# Editing an antibody against a bacterial cupin

The target was a bacterial cupin: MFTKSNFRSYKSLLPGVKMRPLAFEEQSIMCEFELQKGSELPPHSHPYEQTGYLLSGRLNFRIDNEWVIAEPGDSWCIPSTIEHQVEVLEDAKVLEVFTPIRPDYLPDEKER

The starting antibody Fv, with its heavy and light chains each numbered sequentially: VH: QITLKESGPTLVKPTQTLTLTCTFSGFVQNREGAAESWIRQPPGKALEWLASIDHDDKESYNPSLKSRLTVTKDTSKNQVVLTMTNMDPVDTATYYCAREVYGIIYYWGQGTLVTVSS VL: DIQMTQSPSSLSTSVGDRVTITCRASQDISNKLAWYQQKPGKAPKLLIYDATRLLSGVASRFSGSGSGTDFTFTISSLQPEDVATYFCQQYLQYPYTFGQGTKLEIK

Computed backbone of the complex, before any changes:
């Protein structure tokens, strides 16, 4: 599929963390995240491999037991089930691809 | 804008069954790590967790009340329903619905006071 | 079940004072502790999770510390709008359990 920019609206996942699905088919989903400075994604894991790219802003990532600062242009791949968390250092925009596809991040049929 | 709102009767007689509905909007309901919870607060007393239902429809209940509680979910209506049987005056409390993500309760409804009396 | 014991049950102090509230778990809960503020007639509001992490949009005068069984909540300089009941909650495991609360008042 092809998706024009701003085709879908953001939905809140956590305070200061918004997500919108961009493109998907059968195997994977690409999502865009908008992260407010001072927000956090708490320690969590899930059965999805997560490949990301920082478009803007600054993040402090913990992947498993290692902390790393992400700056624009940096990328990551978090294996399925690996615990991770994020501290948002500057207002950020992130592109992430999940595989296999996350059914919970699919848009409603009305917004396809 | 994220909202949670409890609805149901405010007055119940002893032995009756209470049914409360939580209606919510503005967030991804069945996301990984999410659950909807019911929590009550008797007047002047501590909060007591009652039940939760997670994104995989797994139900969890407070063991002290498990025989009296049922929690169900209707994602097409953005609703979670609590049923509590055999109500007693000691069950008089404000009942809250709440949303947790990865165990953390980020959002609470405004609460509804349920009075159990003859 | 994990019991949460909170102290003090009430506290009356002056604007600008440092406020300290403690919470003890009956067993090790790691950092799985949250602090809530509840104003009269209102729903609880999350302030702090994972014992020390301030929720985005919460004033920086609020802080939390501790791990394991002993936890502390602090308001560095009490403001009039901080009049509320504060309570801790463990979320290591179900059933989630709460402290009985600390009612905070201004003299």
């Amino acid at each position: 599929m092809f998706t024009k920019s701003n085709f879908r609206s953001y939905k809140s996942l956590l305070p200061g963390v918004k997500m919108r699905p961009l493109a998907f088919e059968e195997q994977s989903i690409m999502c865009e995240f908008e992260l407010q400075k001072g927000s956090e994604l708490p320690p969590h894991s899930h059965p999805y491999e997560q490949t990301g790219y920082l478009l803007s802003g600054r993040l402090n990532f913990r992947i498993d037991n290692e902390w790393v600062i992400a700056e624009p242009g940096d990328s990551w791949c978090i294996p399925s089930t690996i615990e991770h968390q994020v501290e948002v250092l500057e207002d950020a925009k992130v592109l992430e691809v999940f595989t296999p596809i996350r059914p919970d991040y699919l848009p409603d049929e009305k917004e396809r | 804008q994220i909202t949670l709102k409890e609805s149901g009767p405010t007055l119940v007689k002893p032995t009756q069954t209470l049914t409360l509905t939580c209606t919510f909007s503005g967030f991804v309901q069945n996301r990984e790590g999410a659950a909807e919870s019911w929590i009550r607060q008797p007047p002047g007393k501590a909060l007591e967790w009652l039940a939760s239902i997670d994104h995989d429809d797994k139900e969890s209940y407070n063991p002290s009340l498990k025989s009296r509680l049922t929690v169900t979910k209707d994602t097409s209506k953005n609703q979670v329903v609590l049923t509590m049987t055999n109500m007693d005056p000691v069950d008089t409390a404000t009942y809250y619905c709440a949303r947790e993500v990865y165990g953390i309760i980020y959002y609470w409804g405004q609460g509804t006071l349920v009075t159990v009396s003859s | 079940d994990i019991q949460m014991t909170q102290s003090p049950s009430s506290l009356s102090t002056s604007v600008g004072d440092r406020v300290t509230i403690t919470c003890r778990a009956s067993q090790d809960i790691s950092n799985k502790l949250a602090w809530y503020q509840q104003k009269p007639g209102k729903a609880p509001k999350l302030l702090i999770y994972d014992a020390t992490r301030l929720l985005s949009g919460v004033a920086s005068r609020f802080s939390g510390s501790g791990s394991g069984t002993d936890f502390t909540f602090t308001i560095s300089s009490l403001q009039p709008e901080d009049v509320a009941t504060y309570f801790c909650q463990q979320y290591l495991q179900y059933p989630y359990t709460f402290g009985q609360g600390t009612k905070l008042e201004i003299k």

Every structure and every change in binding described here came from a computer prediction, and none was measured at the bench.

## Round 1: light S56V

The first edit replaced light Ser56, in CDR-L2, with valine. The serine had rested against a single target residue, Ser39.

The predicted effect was strongly positive, and this variant became the incumbent, the design on which further edits were made. Light Val56 kept the contact with target Ser39 and added Pro15, Gln36 and Gly38. Its branched, nonpolar side chain probably filled the space among these residues better than a small hydroxyl could.

There were shifts elsewhere too. Heavy Tyr107 reached target Leu14, heavy Val28 took over from heavy Arg31 in packing against target Asp104, and light Asp50 came near the like-charged target Glu40.

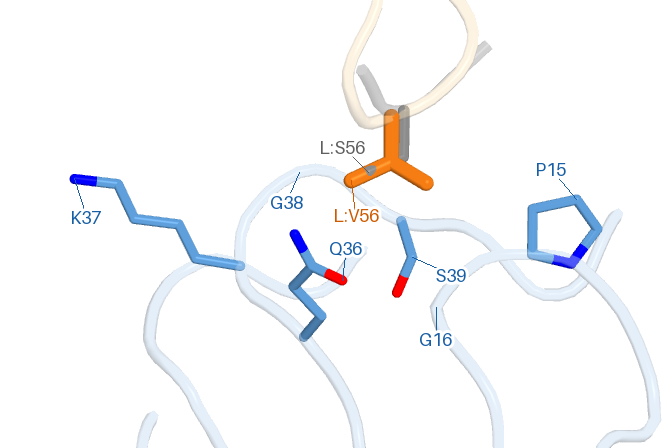
Light S56V, with the old side chain in gray, the new one in orange, and target residues including Pro15, Gln36, Gly38 and Ser39 in blue. Dashes in these pictures mark polar contacts in a single prediction; the discussion ignores those that don't recur across predictions.

## Round 2: heavy Y106W

Heavy Tyr106, in CDR-H3, lay against target Leu14 and Pro15. This edit exchanged it for the larger double ring of tryptophan.

The change had a large negative predicted effect and was dropped. Heavy Trp106 retained both contacts and also reached target Pro42. Heavy Val28 gained target Lys11 and Leu13, and heavy Arg31 returned to target Asp104, while heavy Tyr107 lost target Leu14. These shifts offered no clear explanation for so large a setback, and touching more of the target did not make a better design.

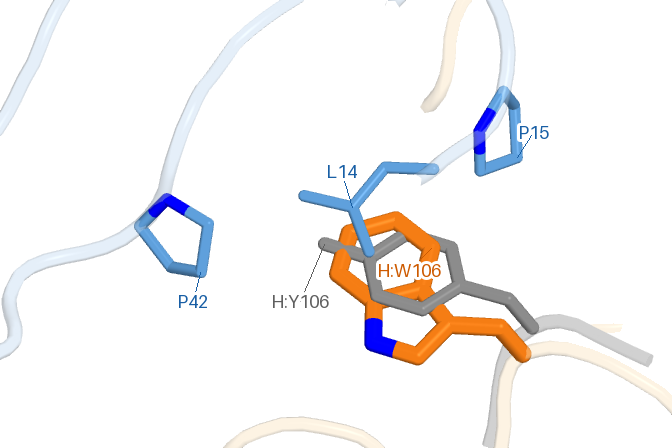
Heavy Y106W beside target Leu14, Pro15 and Pro42.

## Round 3: heavy R31P

In CDR-H1, heavy Arg31 leaned on target Leu13 and Tyr105 and formed a hydrogen bond with the latter. It was replaced by proline.

The predicted effect was positive, so R31P joined light S56V in the incumbent. Heavy Pro31 touched only target Leu13, but its loop engaged the target in a new way: heavy Gly26 and Val28 both formed main-chain hydrogen bonds with the backbone of target Ser12. Heavy Val28 also traded target Asp104 for Lys11.

Proline may have favored a loop shape suited to this pairing. Removing the positive charge may also have helped, since the arginine had sat near target Arg102 in the starting model.

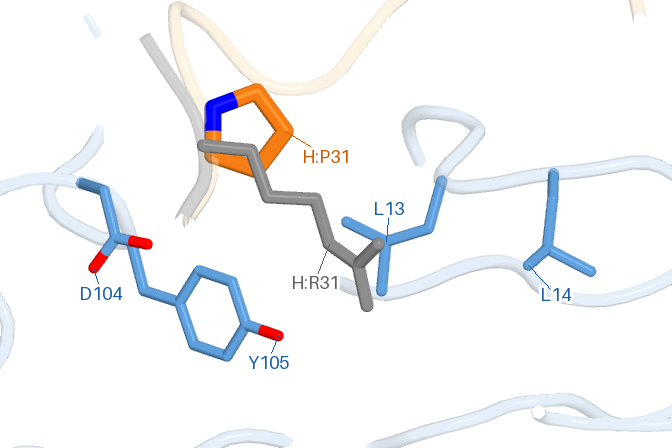
Heavy R31P with target Leu13, Leu14, Asp104 and Tyr105.

## Round 4: heavy V28R, P31Q and Y102T

Three heavy-chain edits came together. V28R replaced a valine that touched target Lys11, Leu13, Met19 and Tyr105 and paired with the backbone of Ser12. P31Q replaced the proline on target Leu13, and Y102T removed a CDR-H3 ring from target Pro42 and His44.

Together they had a strongly negative predicted effect, and the incumbent stayed. The variant could not be placed reliably on the target, so its contacts were unknown. Putting polar side chains at three packing positions plausibly removed too much support, but no single edit could be blamed.

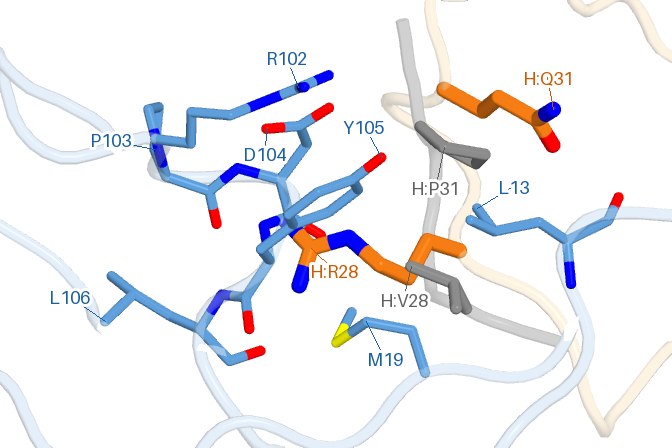
Heavy V28R and P31Q laid onto the earlier design's pose, with target residues including Leu13, Met19, Arg102 and Tyr105.

## Round 5: heavy Y106W

Tryptophan was tried again at heavy position 106, now in a design carrying heavy Pro31. The tyrosine it replaced still rested on target Leu14 and Pro15.

This time the predicted effect was about neutral, and the incumbent kept its tyrosine. Heavy Trp106 again added target Pro42 to the existing contacts, and heavy Tyr102 gained target Leu14. Unlike in round 2, heavy Tyr107 did not lose target Leu14. The cost of the larger ring apparently depended on the neighboring CDR-H1 loop, though it brought no benefit in either setting.

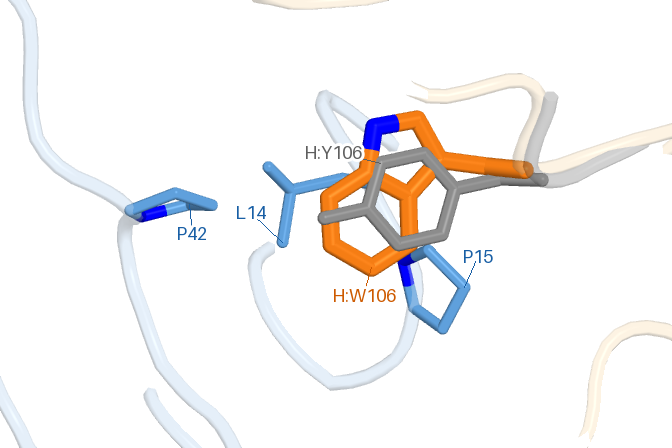
Heavy Y106W with target Leu14, Pro15 and Pro42.

## Round 6: light Q93S

Light Gln93, in CDR-L3, had no lasting contact with the target. The edit shortened it to serine.

The prediction was essentially unchanged, and the edit was not kept. Light Ser93 did not engage the target either, so swapping one neutral polar side chain for another probably left the interface undisturbed.

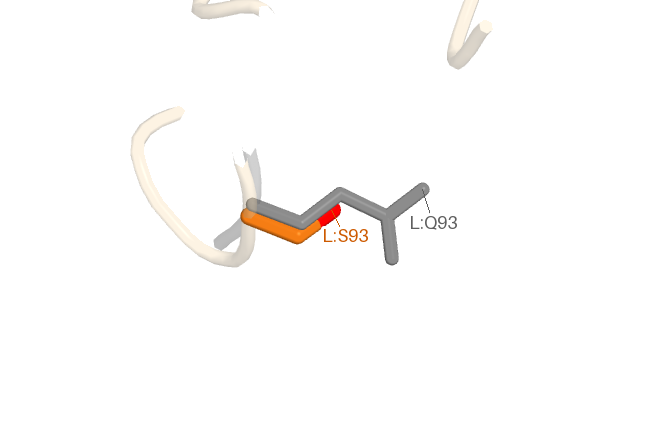
Light Q93S, with no target residue near enough to be drawn.

## Round 7: heavy Y107F

Heavy Tyr107, in CDR-H3, shared target Leu14 and Pro15 with heavy Tyr106. Changing it to phenylalanine removed only the hydroxyl group.

With a roughly neutral predicted effect, the variant did not displace the incumbent. Heavy Phe107 held both contacts, and light Asp50 was no longer close to target Glu40. The ring seemed to be the useful part of this residue, as would be expected against two nonpolar side chains.

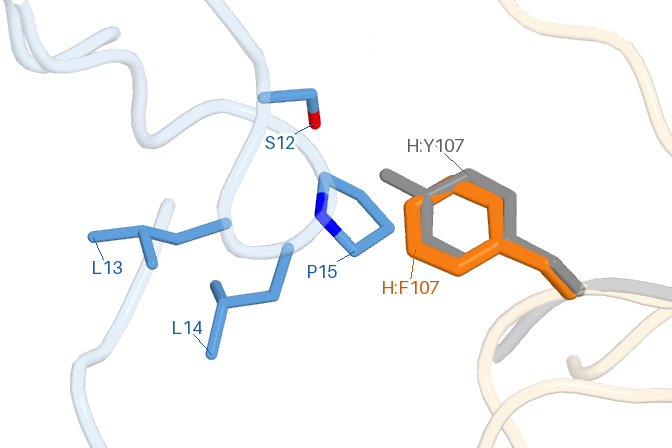
Heavy Y107F alongside target Ser12, Leu13, Leu14 and Pro15.

## Round 8: light V56S

This edit restored the original serine at light position 56, where valine nestled among target Pro15, Gln36, Gly38 and Ser39.

The predicted effect was negative, and valine stayed. Light Ser56 only grazed target Lys37, Gly38 and Ser39. Light Asp50 moved away from target Glu40, but any relief of repulsion did not make up the difference. Together with round 1, this supported the idea that valine's nonpolar bulk mattered here, whether heavy position 31 held arginine or proline.

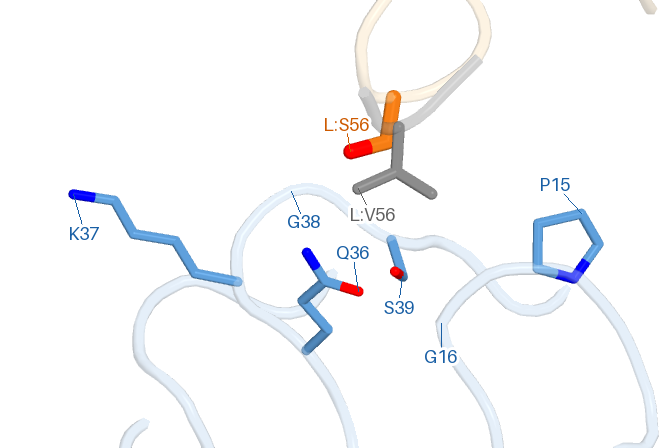
Light V56S among target residues including Pro15, Gln36, Lys37, Gly38 and Ser39.

## Round 9: heavy P31L, H55Y and E100Q

Each heavy-chain CDR received an edit. P31L replaced the proline that touched target Leu13, while H55Y in CDR-H2 and E100Q in CDR-H3 changed residues with no consistent target contact.

The combination had a positive predicted effect, and all three edits entered the incumbent. Heavy Leu31 reached both Leu13 and Tyr105 on the target, whereas heavy Tyr55 and Gln100 found no regular partners there. Heavy Val28 lost its backbone hydrogen bond to target Ser12 and its contacts with Met19 and Tyr105.

Leucine may have recovered the packing once supplied by arginine without bringing back its charge. The other edits, one of which removed a negative charge, could also have acted indirectly, so the gain belonged to the set.

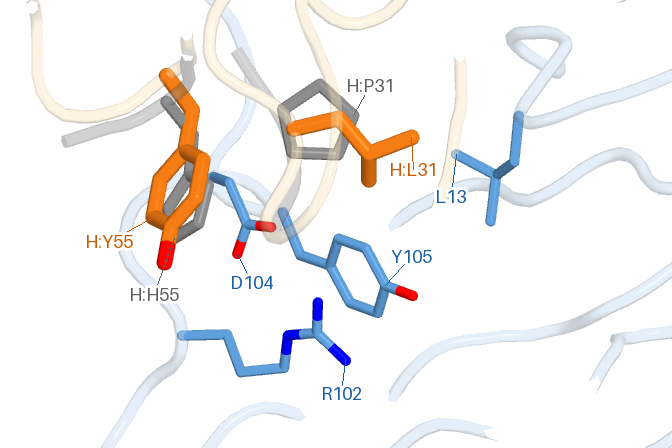
Heavy P31L and H55Y with target Leu13, Arg102, Asp104 and Tyr105.

## Round 10: light Y91R

Light Tyr91, in CDR-L3, made no persistent contact with the target. It was changed to positively charged arginine.

The predicted effect came out positive, and the edit was carried forward. Light Arg91 had no stable target partner either, so direct contacts did not explain the gain. An influence on neighboring loops or on overall charge was possible but untested.

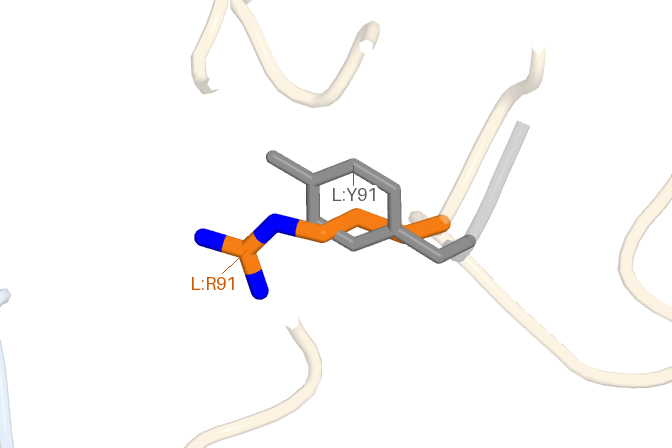
Light Y91R, with no target residue close enough to appear.

## Round 11: heavy V28E

By now heavy Val28, in CDR-H1, rested against target Asp104. This edit put a negatively charged glutamate in its place.

The incumbent held, because the predicted effect was negative. Heavy Glu28 formed a salt bridge with target Lys11 but gave up the contact with Asp104. The new ion pair may not have repaid the lost packing and the cost of drawing a charge partly out of water, particularly with an acidic target residue in the neighborhood.

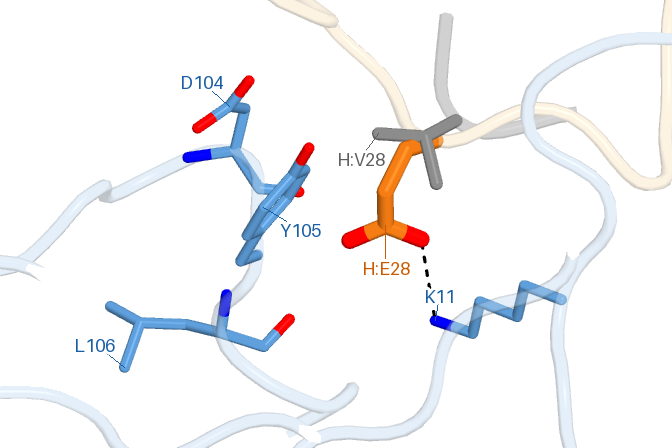
Heavy V28E with target Lys11, Asp104, Tyr105 and Leu106.

## Round 12: heavy L31M and Y106F, light R53N

Heavy L31M changed the leucine on target Leu13 and Tyr105, and heavy Y106F took the hydroxyl off the ring on target Leu14 and Pro15. Light R53N replaced a CDR-L2 arginine that lay against target Glu40 and Glu87 and formed salt bridges with both.

The predicted effect of the trio was negative, and none was kept. Heavy Met31 touched only target Leu13, heavy Phe106 preserved both of its contacts, and light Asn53 merely brushed target Glu40. Losing the salt bridges was a likely cause, since a short, neutral asparagine cannot replace them, although that edit was never tested alone.

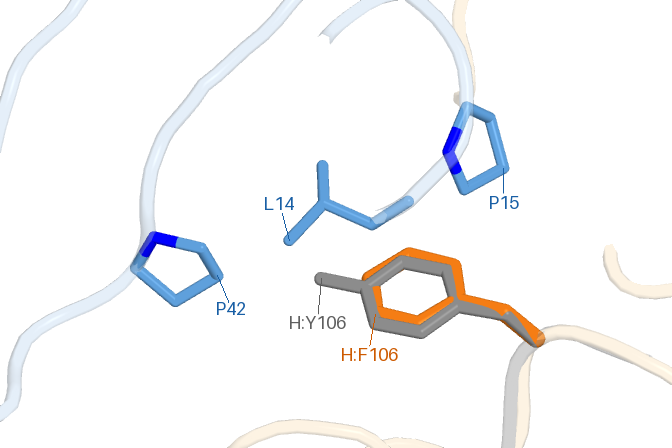
Heavy Y106F next to target Leu14, Pro15 and Pro42.

## Round 13: heavy Y106K

Here the ring of heavy Tyr106, which covered target Leu14 and Pro15, gave way to a flexible, charged lysine.

A strongly negative predicted effect left the incumbent in place. No dependable arrangement of the complex emerged, so there were no new contacts to inspect. Tyrosine, phenylalanine and tryptophan had all maintained contact with this nonpolar patch, which suggested that it suited a broad ring much better than a chain ending in a charge.

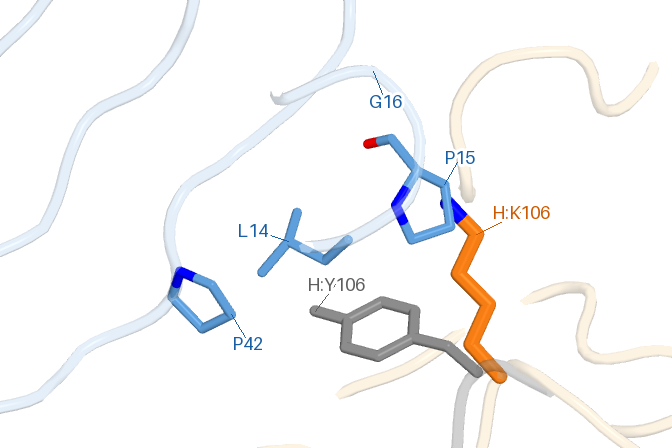
Heavy Y106K laid onto the earlier design's pose, with target Leu14, Pro15, Gly16 and Pro42.

## Round 14: heavy E32K and Y102W, light Y49R

Heavy E32K reversed the charge of a CDR-H1 residue that touched target His46 and made a backbone hydrogen bond to Asp104. Heavy Y102W enlarged the ring on target Pro42 and His44. Light Y49R replaced a framework tyrosine that pressed against target Glu40 and hydrogen-bonded to it.

The predicted effect was large and negative, and the set was discarded. The antibody's position on the target became too uncertain for contacts to be read. Any of the three edits could have spoiled a close fit, and their contributions could not be separated.

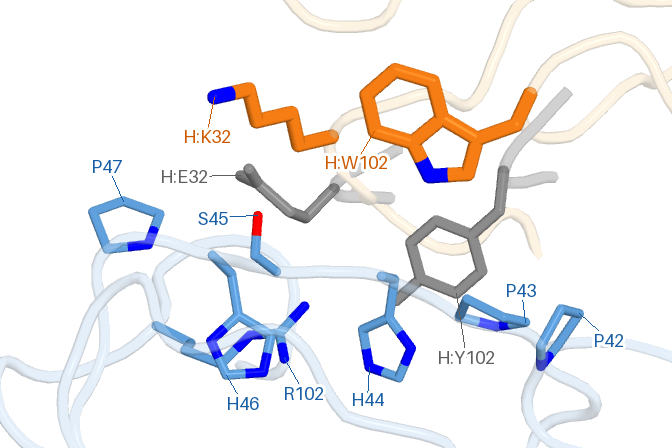
Heavy E32K and Y102W laid onto the earlier design's pose, with target residues including Pro42, His44, His46 and Arg102.

## Round 15: heavy G26L

Heavy Gly26, at the start of CDR-H1, made only glancing contact with target Ser12. The edit gave it a leucine side chain.

This had a strongly negative predicted effect, and glycine was retained. Heavy Leu26 still only skimmed target Ser12, while heavy Tyr107 lost target Leu14, as it had in round 2. These small changes did not account for the size of the drop. Glycine can adopt backbone angles that are costly for other residues, so leucine may have strained the loop.

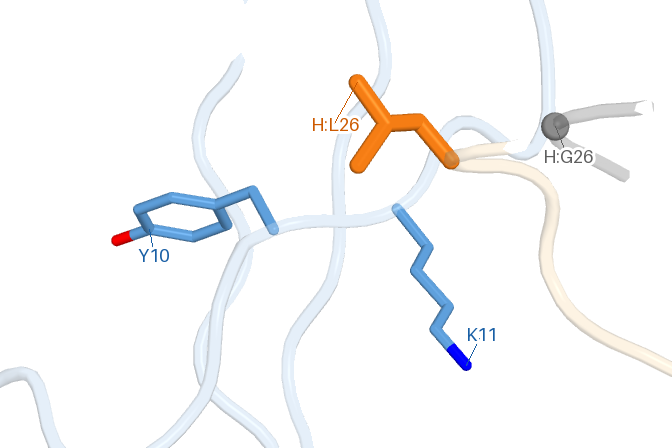
Heavy G26L near target Tyr10 and Lys11.

## The final design

The best design overall was the incumbent established in round 10. It differed from the start by light S56V and Y91R and by heavy R31L (by way of proline), H55Y and E100Q. Their combined predicted effect was strongly positive, and the interface was modelled with confidence.

The final sequence: VH: QITLKESGPTLVKPTQTLTLTCTFSGFVQNLEGAAESWIRQPPGKALEWLASIDYDDKESYNPSLKSRLTVTKDTSKNQVVLTMTNMDPVDTATYYCARQVYGIIYYWGQGTLVTVSS VL: DIQMTQSPSSLSTSVGDRVTITCRASQDISNKLAWYQQKPGKAPKLLIYDATRLLVGVASRFSGSGSGTDFTFTISSLQPEDVATYFCQQRLQYPYTFGQGTKLEIK

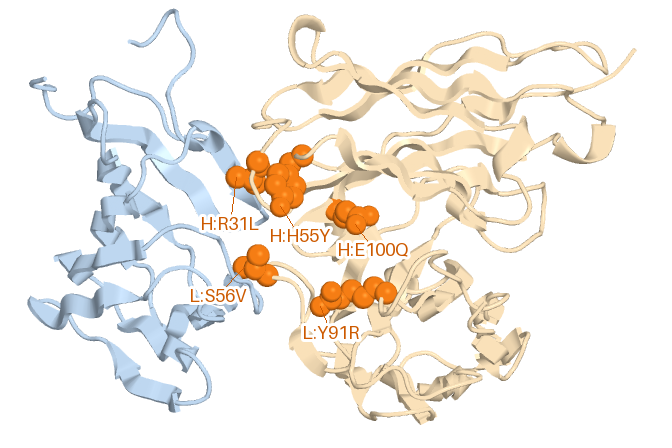
The whole final complex, with the target in pale blue, the antibody in pale orange, and side chains that differ from the start as orange spheres.

## What this target wants from a binder

The predictions favored nonpolar cover for target Leu14 and Pro15, supplied by heavy Val101, Tyr106 and Tyr107 and by light Leu55 and Val56. The clearest single preference was for valine over serine at light 56, seen in both directions. Tyrosine was the safest choice at heavy 106, while either tyrosine or phenylalanine served at heavy 107. Nearby, heavy Tyr102 and Ile104 covered target Pro42, with the tyrosine also reaching His44.

At heavy 31, the favored designs placed an uncharged, nonpolar residue against target Leu13. They also kept light Arg53 paired with target Glu40 and Glu87, light Tyr49 hydrogen-bonded to target Glu40, and heavy Glu32 beside target His46, although these three residues, like heavy Tyr102, were changed only in combinations. Light Arg91 was favored for reasons the contacts did not reveal.

The predictions went against lysine at heavy 106, glutamate at heavy 28 and leucine in place of heavy Gly26, and against every set that changed three contacting residues at once. Neither tryptophan's extra reach nor a new salt bridge to target Lys11 improved the design. On the whole, they favored keeping the existing aromatic contacts and salt bridges while adding modest nonpolar side chains around them.